An antibody Fv against a Cyprininae immunoglobulin domain-containing protein

The surface this binder covers is mostly loops, with aspartates and tyrosines in one stretch and a neighboring tryptophan and phenylalanine in another. It belongs to an immunoglobulin domain-containing protein from Cyprininae, and the sequence shown may be just one domain. Nothing here is measured: all structures and binding effects are computational predictions.

Target: LTVFSLVLTCVLMKSGNVYEGTVGETVDIRCPYLDDYKYTLKYFCRHPCKSDRVLIKSAKFDQVVSYGRYSVIDIVSGLFFTVTIKHLRLTDTGVYYCGTDQWFSDTLNKVHLFVRPGGYLCKQFHFYTMFP

Starting Fv: VH: QVQLQQSDAELVKPGASVKISCKASGYDFTYSNMHWVKQKPEQGLEWIGYINLYVLVTKYNEKFKGKATLTADKSSSTAYMQLNSLTSEDSAVYFCKMQNAGYWGQGTTLTVSS VL: DIVMTQSQKFMSTSLGNRVSVTCKASQNIGSYLAWFQQKPGQSPKTLIYSADRRASGVPDRFTGSGSGTDFTLTINNVQSEDLAEYFCQQGYSSPFTFGGGTKLEIK

Predicted starting complex, target first:
Amino acid sequence: LTVFSLVLTCVLMKSGNVYEGTVGETVDIRCPYLDDYKYTLKYFCRHPCKSDRVLIKSAKFDQVVSYGRYSVIDIVSGLFFTVTIKHLRLTDTGVYYCGTDQWFSDTLNKVHLFVRPGGYLCKQFHFYTMFP
Amino acid sequence: QVQLQQSDAELVKPGASVKISCKASGYDFTYSNMHWVKQKPEQGLEWIGYINLYVLVTKYNEKFKGKATLTADKSSSTAYMQLNSLTSEDSAVYFCKMQNAGYWGQGTTLTVSS
Amino acid sequence: DIVMTQSQKFMSTSLGNRVSVTCKASQNIGSYLAWFQQKPGQSPKTLIYSADRRASGVPDRFTGSGSGTDFTLTINNVQSEDLAEYFCQQGYSSPFTFGGGTKLEIK
């Protein structure tokens, strides 16, 4: 009779513009902007960010706008908007940009999203060797 | 296509007021800031201020507070700049400019002559 | 107020050459920088926004670079229609100030 222990250690990391999620879950991405751009169009796009790669946009301040799995709320008093991606898929892994509609903006904050498979155990397993 | 059409050149006397218009066409007027810029022939460009075309809030260069007043009419897609208490220092070409698309109006020449 | 300095008021070049127009900000403005071209008697035309992004319809011989305080507009293969004055403008903090301009001419 043999029992094995497998130690699996999962480390969830979040750093600045790097986000992690699990398939089927939801992620919230925070996109700050400068005061003079608060009453302009906000958008979220996938690399390479061209007009046809815009995933969602909003000109509705302090209101939720939804399109498919994406939603956005522009929190004007806080000078940021939040993009929510629901029902994450492995194919959502990639590079994204937060943007405001402006003539010399570098508010295209690069966002890295990593989506892991569901069902991964972030628990330690011990395998013990037992002899009859 | 996007066009910003400004009102015609003005010749006015010192102390008068003038209102310059900027009509937008071919674009959704309401989702951008409209900027106003002053240019004198031998000098550079000066930013006057903007008006947000959706919520109609304004921001001014402190240098132009009391001199310039920015307004807009959503129904006609037209922004306006009123200049008060005119002096020869106000003689210049004035431009409107859409923030998000980078389009400029053709300019309105203001001549203040005694 | 953020001061935008274009140290070269005039620049001379020959057709086909490469020329670089510089713009320096008095403080870090990230990439909130635009470049404009203005020909005599005309309104300005936007060339570059976000420091390095070409506006629609602008030839790829125009490139922008830099971030923070030091910015460059490079014109490769200068054409006769490029003879104009070039201005930078910062969009980081109001008042949104312009550089003094650089006039490009041909020797």
């Amino acid at each position: 009779l043999t029992v094995f222990s497998l130690v699996l250690t999962c480390v969830l990391m979040k750093s600045g513009n790097v986000y992690e999620g699990t398939v089927g879950e939801t992620v919230d991405i925070r996109c700050p902007y400068l005061d003079d751009y608060k009453y302009t169009l906000k958008y979220f796009c996938r690399h390479p960010c061209k007009s046809d790669r815009v995933l969602i946009k909003s000109a509705k301040f302090d209101q939720v706008v939804s399109y498919g799995r994406y939603s956005v709320i522009d929190i004007v008093s806080g000078l940021f908007f939040t993009v929510t991606i629901k029902h994450l898929r492995l194919t959502d892994t990639g590079v994204y940009y937060c943007g405001t509609d402006q003539w010399f903006s570098d508010t295209l904050n690069k966002v890295h999203l990593f989506v892991r498979p569901g069902g991964y155990l972030c628990k330690q397993f011990h395998f013990y060797t037992m002899f009859p | 296509q996007v066009q910003l059409q400004q009102s015609d050149a003005e010749l006015v006397k010192p102390g008068a007021s003038v209102k310059i218009s900027c009509k937008a066409s071919g674009y959704d007027f309401t989702y951008s800031n409209m900027h106003w810029v002053k240019q004198k022939p031998e000098q550079g460009l000066e930013w006057i201020g903007y008006i947000n075309l959706y919520v109609l809030v304004t921001k001014y260069n402190e240098k132009f507070k009391g001199k310039a007043t920015l307004t807009a009419d959503k129904s006609s897609s037209t922004a306006y700049m009123q200049l008060n208490s005119l002096t020869s220092e106000d003689s210049a070409v004035y431009f409107c400019k859409m923030q998000n698309a980078g389009y400029w109006g053709q300019g309105t020449t203001l001549t203040v002559s005694s | 107020d953020i001061v935008m300095t274009q140290s070269q008021k005039f620049m001379s070049t020959s057709l086909g050459n490469r020329v670089s127009v510089t713009c320096k900000a008095s403080q870090n403005i990230g990439s909130y920088l635009a470049w404009f071209q203005q020909k005599p008697g005309q309104s300005p035309k936007t060339l570059i926004y976000s420091a390095d992004r070409r506006a629609s319809g602008v030839p790829d011989r125009f490139t922008g670079s830099g971030s923070g305080t030091d910015f460059t507009l490079t014109i490769n293969n200068v054409q006769s229609e490029d003879l104009a004055e070039y201005f930078c403008q910062q969009g980081y903090s109001s008042p949104f100030t312009f550089g003094g301009g650089t006039k490009l001419e041909i020797k």

Residues are numbered sequentially along each chain, without an antibody numbering scheme. Binder residues are labeled heavy or light.

At the start, heavy Asn33 and Tyr50 hydrogen-bond to target Asp36, and heavy Lys59 forms salt bridges with target Asp35 and Asp36. Heavy CDR-H2 also covers target Tyr39, while the light chain meets target Leu34, Tyr37 and much of the stretch from Trp103 to Leu108. Each mutant is built on the best design so far, called the working design, and compared with it.

1. After heavy N52F and light A34W, predicted binding deteriorates. Heavy Asn52, in CDR-H2, hydrogen-bonds to the backbone of target Tyr39. Phenylalanine cannot, and instead spreads across target Tyr39, Thr40, Leu41, Ala59 and Phe61. The new light Trp34, in CDR-L1, only grazes the target. The binder moves, and heavy Asn33 and Tyr50 let go of target Asp36. Those lost polar contacts may outweigh the wider coverage, though either change could be responsible. Neither is kept.

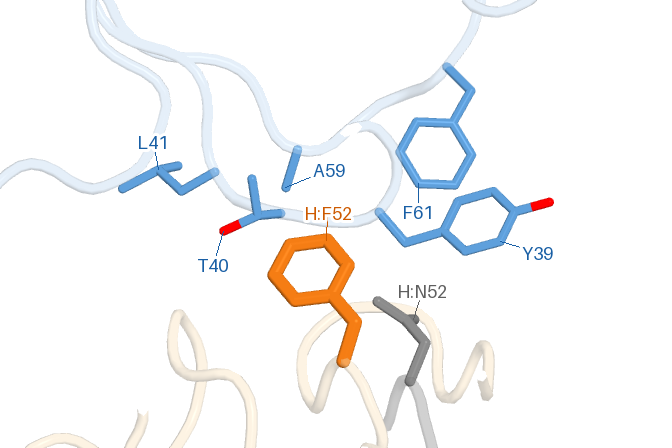
Heavy N52F near target Tyr39, Thr40, Leu41, Ala59 and Phe61, with the old side chain gray, the new one orange and target residues blue. In every panel, a dashed line is a polar contact in that particular model; the discussion ignores those that don't recur across predictions.

2. For heavy N52L alone, the predicted consequence is weakened binding. Leucine is close to asparagine in size but has no amide to bond with the backbone of target Tyr39. The mutant cannot be placed reliably on the target, so its contacts are unknown. With both hydrophobic replacements faring worse, the position probably needs its polar group, and heavy Asn52 stays.

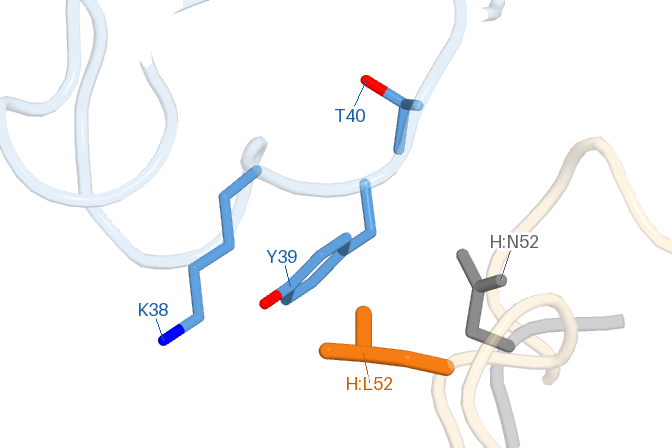
Heavy N52L beside target Lys38, Tyr39 and Thr40.

3. If light R53Y is engineered in, the target is expected to find the binder a comparable partner. Arginine and tyrosine at this CDR-L2 position both rest against target Leu108, while nearby light Tyr49 moves from target Trp103 to Phe104 and Ser105. The positive charge seems dispensable here. A tie does not replace the working design, so the change is dropped.

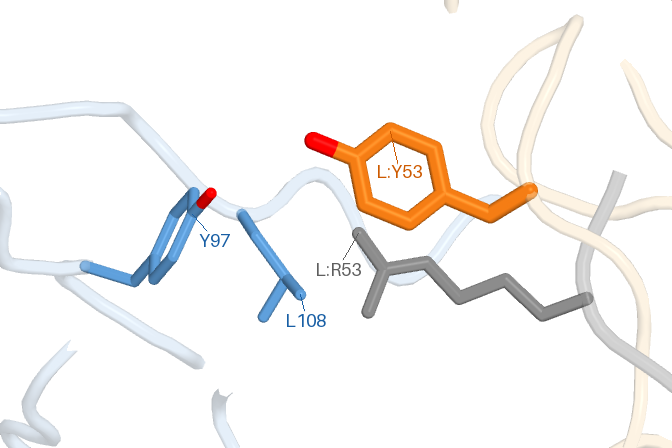
Light R53Y with target Tyr97 and Leu108.

4. Following heavy L56G and light R53M, the binder is predicted to hold the target about as tightly as before. Heavy position 56, in CDR-H2, has no lasting contact as leucine or glycine. Light Met53 gives up the contact with target Leu108, while heavy Tyr31 gains a backbone-to-backbone hydrogen bond with target Leu41. These may offset each other, or both may be minor. The pair is set aside.

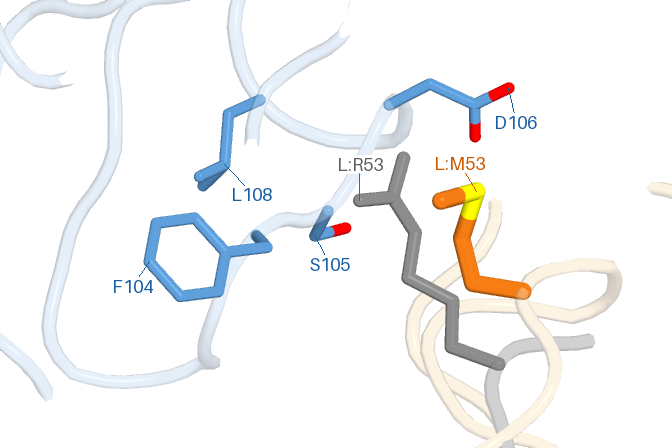
Light R53M near target Phe104, Ser105, Asp106 and Leu108.

5. Per the model, light L33W probably leaves recognition intact. This CDR-L1 residue only brushes target Phe104, and the larger ring gets no better grip. Light Ser50 trades its hydrogen bond to the backbone of target Ser105 for bonds to the backbones of Phe104 and Asp106. The contacts rearrange without evident gain, and light Leu33 stays.

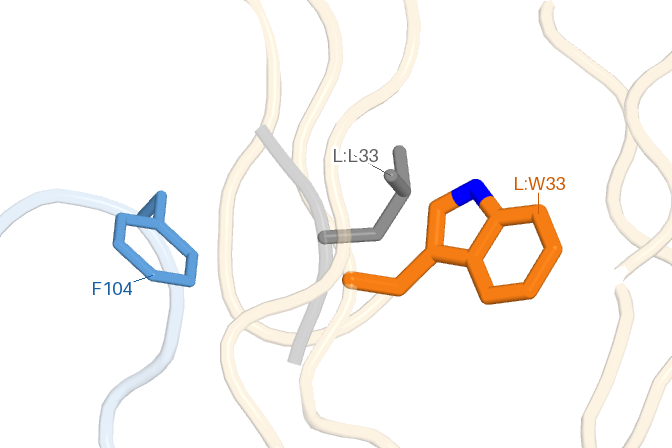
Light L33W and target Phe104.

6. After heavy N100Y and light Y49F, computed binding remains comparable. Heavy position 100, in CDR-H3, skims target Asp101 and Gln102 with either side chain. Light position 49, a framework residue just before CDR-L2, still lies against target Trp103, which suggests that its hydroxyl adds little in this arrangement. Neither change is carried forward.

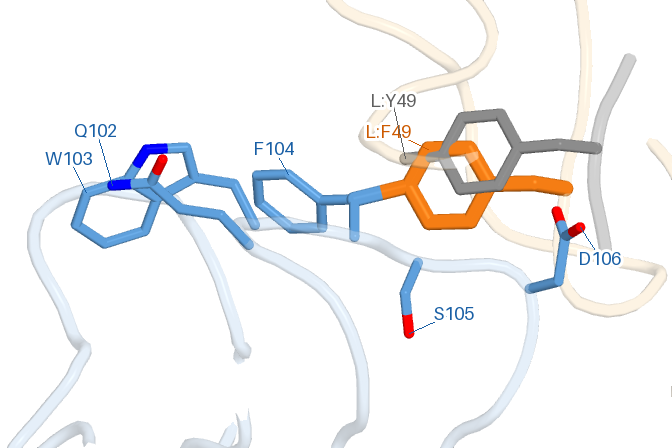
Light Y49F beside the target loop from Gln102 to Asp106.

7. With light Y49L, the modelled consequence is preserved binding. Removing the aromatic ring ends the steady contact with target Trp103, but light Arg53 picks up a salt bridge to target Asp106. Either that compensates or the ring contributes little at this stage. The working design keeps its tyrosine.

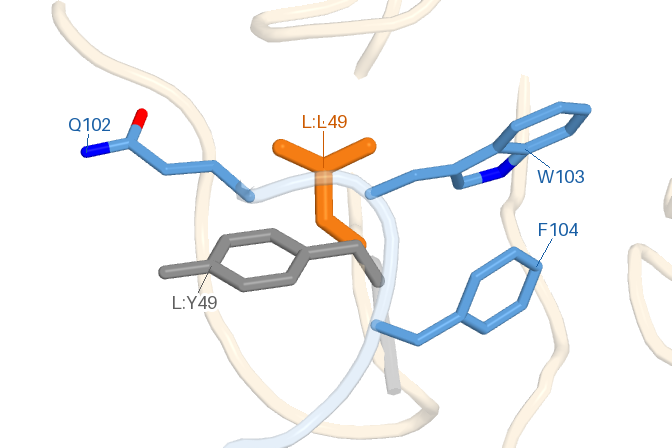
Light Y49L near target Gln102, Trp103 and Phe104.

8. If light S50T is introduced, the target should, by prediction, find the binder an unchanged partner. Light Ser50, in CDR-L2, hydrogen-bonds to the backbone of target Ser105. Threonine retains a hydroxyl but sits only loosely by target Phe104, Ser105 and Asp106. That particular bond appears expendable, though the change brings no advantage and is dropped.

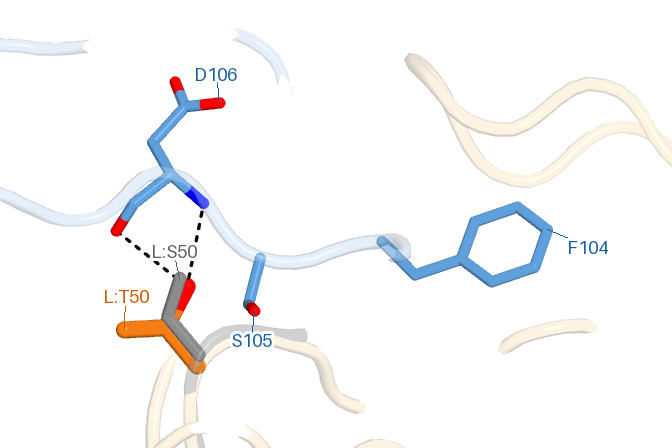
Light S50T with target Phe104, Ser105 and Asp106.

9. Following heavy N100Q, the binder is expected to bind about as tightly as the working design. Glutamine, one methylene longer, turns a glancing touch on target Asp101 into a firm contact. Light Tyr32 gains a hydrogen bond to target Thr107, light Tyr49 reaches Asp106, and light Ser50 switches its bond from the target's Ser105 backbone to that of Asp106. The added contacts do not explain the tie, and the change is not kept.

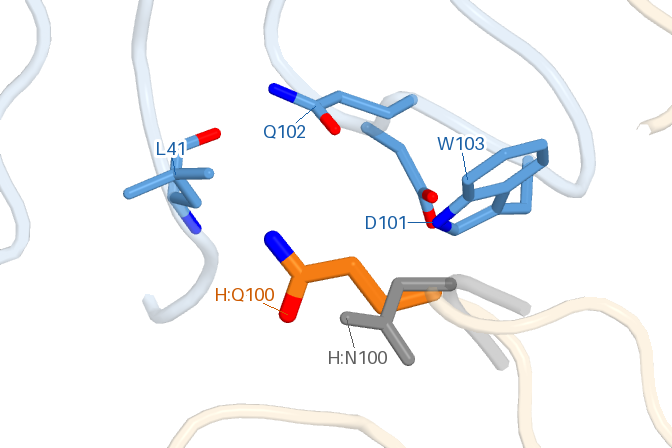
Heavy N100Q among target Leu41, Asp101, Gln102 and Trp103.

10. Per the model, heavy Y27L with heavy N33G probably impairs recognition severely. Both lie in CDR-H1, and the mutant has no trustworthy placement on the target. Heavy Tyr27 makes no stable contact in the working design, whereas heavy Asn33 hydrogen-bonds to the backbone of target Asp36. Losing that amide is the more obvious suspect, but the tyrosine could also support the loop's shape. Both changes are discarded.

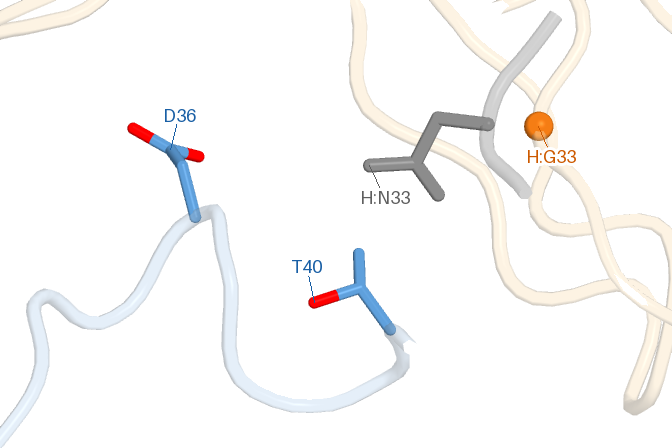
Heavy N33G, overlaid on the working design's pose, near target Asp36 and Thr40.

11. After light R53K and light S94G, predicted binding deteriorates. Lysine keeps the charge but loses the contact with target Leu108, and light Ser50 loses its bond to target Ser105. Light position 94, in CDR-L3, stays at the fringe of target Asp36. Mutants 4 and 8 tolerate similar losses separately, so their combination, or extra flexibility from glycine, may be the cause. The contacts cannot settle this, and neither change is retained.

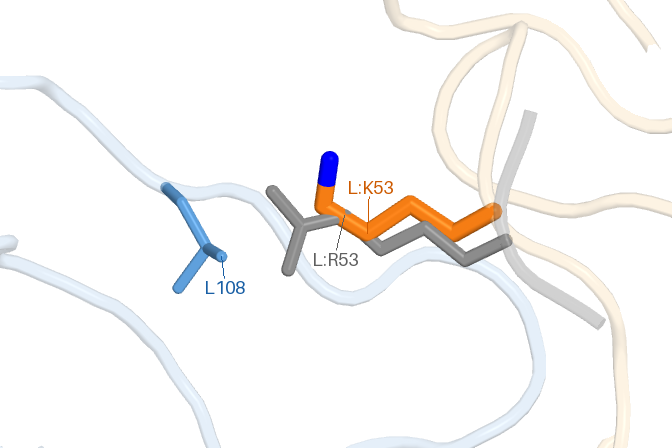
Light R53K and target Leu108.

12. For light Y92F with light F96W, both in CDR-L3, the computed consequence is weakened binding. Light Phe92 keeps the contact with target Leu34. Light Trp96 extends from target Asp36 to Tyr37, and the backbone of light Ser94 gains a hydrogen bond to Asp36. However, heavy Asn33 and Tyr50 release that aspartate, as in mutant 1. The bulkier ring may disturb its seating, although neither change is tested alone. The working design stands.

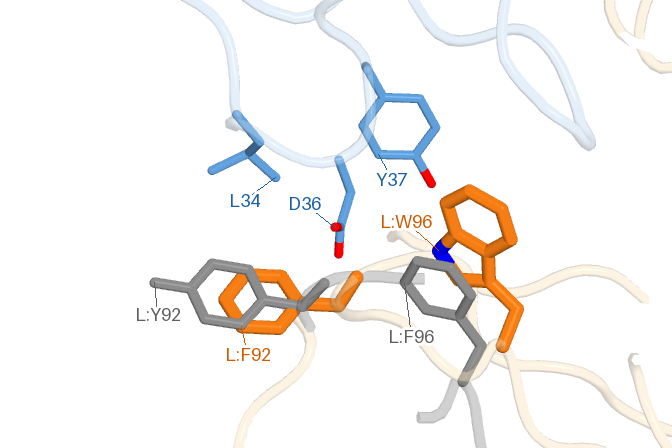
Light F96W and Y92F with target Leu34, Asp36 and Tyr37.

13. If heavy Y54K and heavy Q99G are engineered in, the target is predicted to find the binder a tighter partner. In CDR-H2, lysine still lies against target Phe61, as its hydrocarbon stem allows. In CDR-H3, glycine gives up glutamine's contact with target Trp103 and only grazes Asp101. The binder resettles, gaining hydrogen bonds from the heavy Tyr31 backbone to the target Leu41 backbone and from light Ser50 to the target Asp106 backbone. Removing a side chain may make room for a better fit, but the credit belongs to the pair. This mutant becomes the working design.

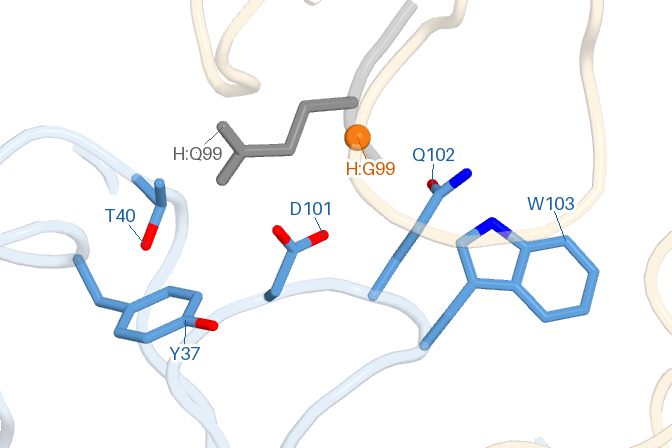
Heavy Q99G with target Tyr37, Thr40, Asp101, Gln102 and Trp103.

14. Following light R53H, the binder is expected to bind more tightly. In the new working design, light Arg53 reaches target Cys49 and hydrogen-bonds to its backbone. Histidine instead lies against target Tyr97 and Leu108, and light Tyr49 also gains contact with Leu108. A compact ring may suit this patch better than a long, flexible chain. Tyrosine brings no gain in mutant 3, but that test precedes the repositioning, so the two are not directly comparable. Light His53 joins the working design.

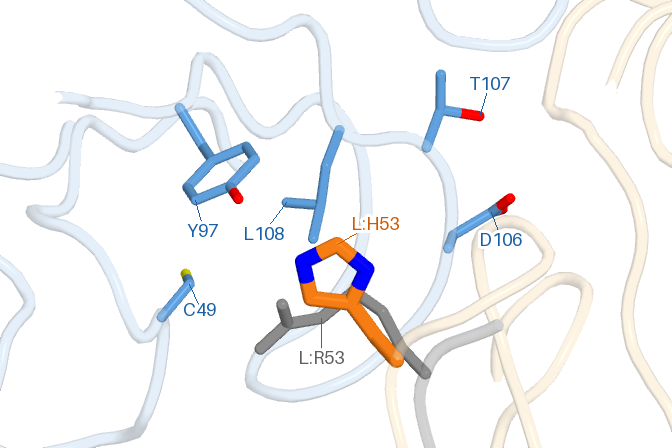
Light R53H among target Cys49, Tyr97, Asp106, Thr107 and Leu108.

15. Per the model, heavy Y31F probably leaves recognition intact. Either ring at this CDR-H1 position rests on target Leu41 and Ala59. The hydrogen bond to Leu41 also survives, since it runs between backbones and needs no side-chain hydroxyl. With nothing gained, heavy Tyr31 stays.

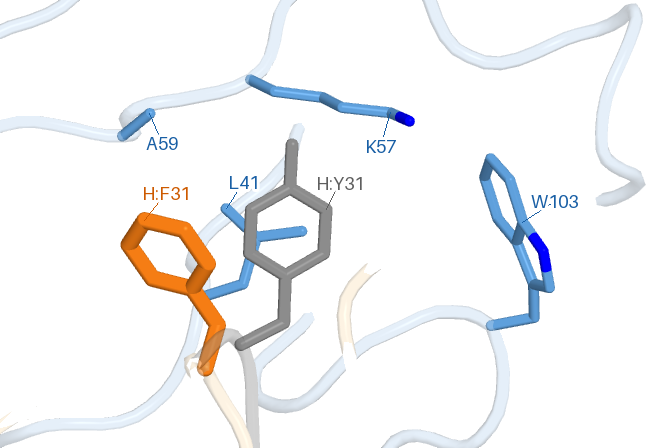
Heavy Y31F near target Leu41, Lys57, Ala59 and Trp103.

16. After light Y49R and light S50G, predicted binding deteriorates sharply, and no dependable complex emerges. By now light Tyr49 hydrogen-bonds to the backbone of target Phe104 and lies along Phe104, Ser105, Asp106 and Leu108. Light Ser50 touches target Leu108 and bonds to its backbone. Milder substitutions are tolerated in the starting design, so this result may reflect the pair's larger role, the harsher chemistry, or both. The changes cannot be judged separately, and both are dropped.

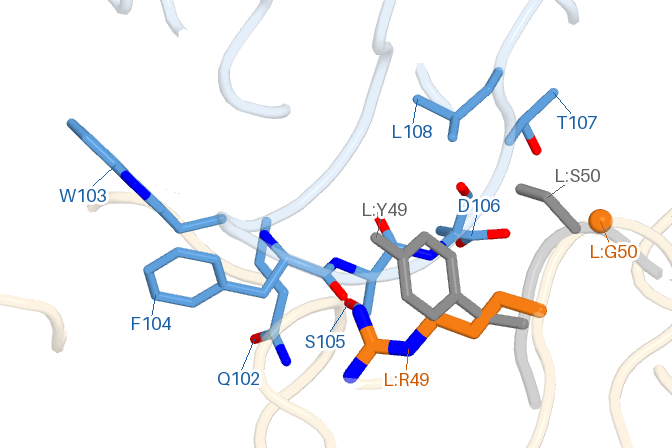
Light Y49R and S50G, overlaid on the working design's pose, along target Gln102 to Leu108.

The best design overall is mutant 14, carrying heavy Y54K, heavy Q99G and light R53H. It is predicted to bind far better than the starting Fv, with moderate confidence in the modelled interface.

Final Fv: VH: QVQLQQSDAELVKPGASVKISCKASGYDFTYSNMHWVKQKPEQGLEWIGYINLKVLVTKYNEKFKGKATLTADKSSSTAYMQLNSLTSEDSAVYFCKMGNAGYWGQGTTLTVSS VL: DIVMTQSQKFMSTSLGNRVSVTCKASQNIGSYLAWFQQKPGQSPKTLIYSADHRASGVPDRFTGSGSGTDFTLTINNVQSEDLAEYFCQQGYSSPFTFGGGTKLEIK

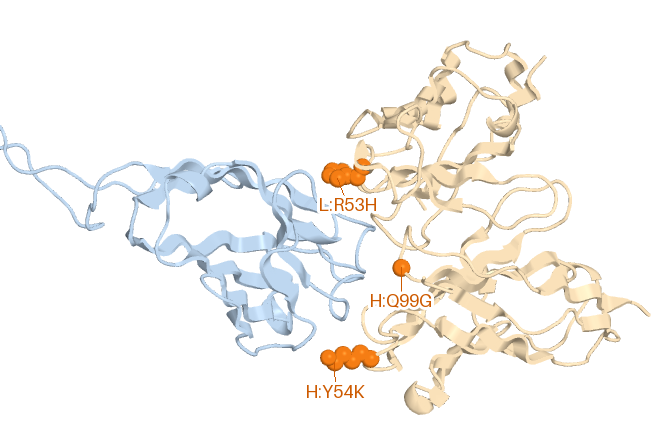
The whole final complex, with the target pale blue, the binder pale orange and side chains that differ from the start as orange spheres.

What does this target want? Around target Asp36 and Tyr39, the predictions favor well-placed polar groups: amides at heavy 33 and 52 and tyrosine at heavy 50, with heavy Lys59 supplying a salt bridge. Heavy Val55 and Val57 provide nonpolar contact with target Tyr39, while light Tyr32, Tyr92 and Phe96 set rings against the target's Leu34 to Tyr37 stretch.

Elsewhere, they favor heavy Lys54, which finally both touches target Phe61 and bonds to the Ala59 backbone, together with glycine at heavy 99. Either tyrosine or phenylalanine serves at heavy 31. Along target Phe104 to Leu108, they favor the hydroxyl-bearing light Tyr49 and Ser50, with the compact light His53 against target Tyr97 and Leu108.

The predictions argue against hydrophobic replacements for heavy Asn52, changes that pull heavy Asn33 and Tyr50 away from target Asp36, and stripping out light Tyr49 and Ser50 together. Extra bulk at marginal contacts, such as light 33, brings no predicted benefit.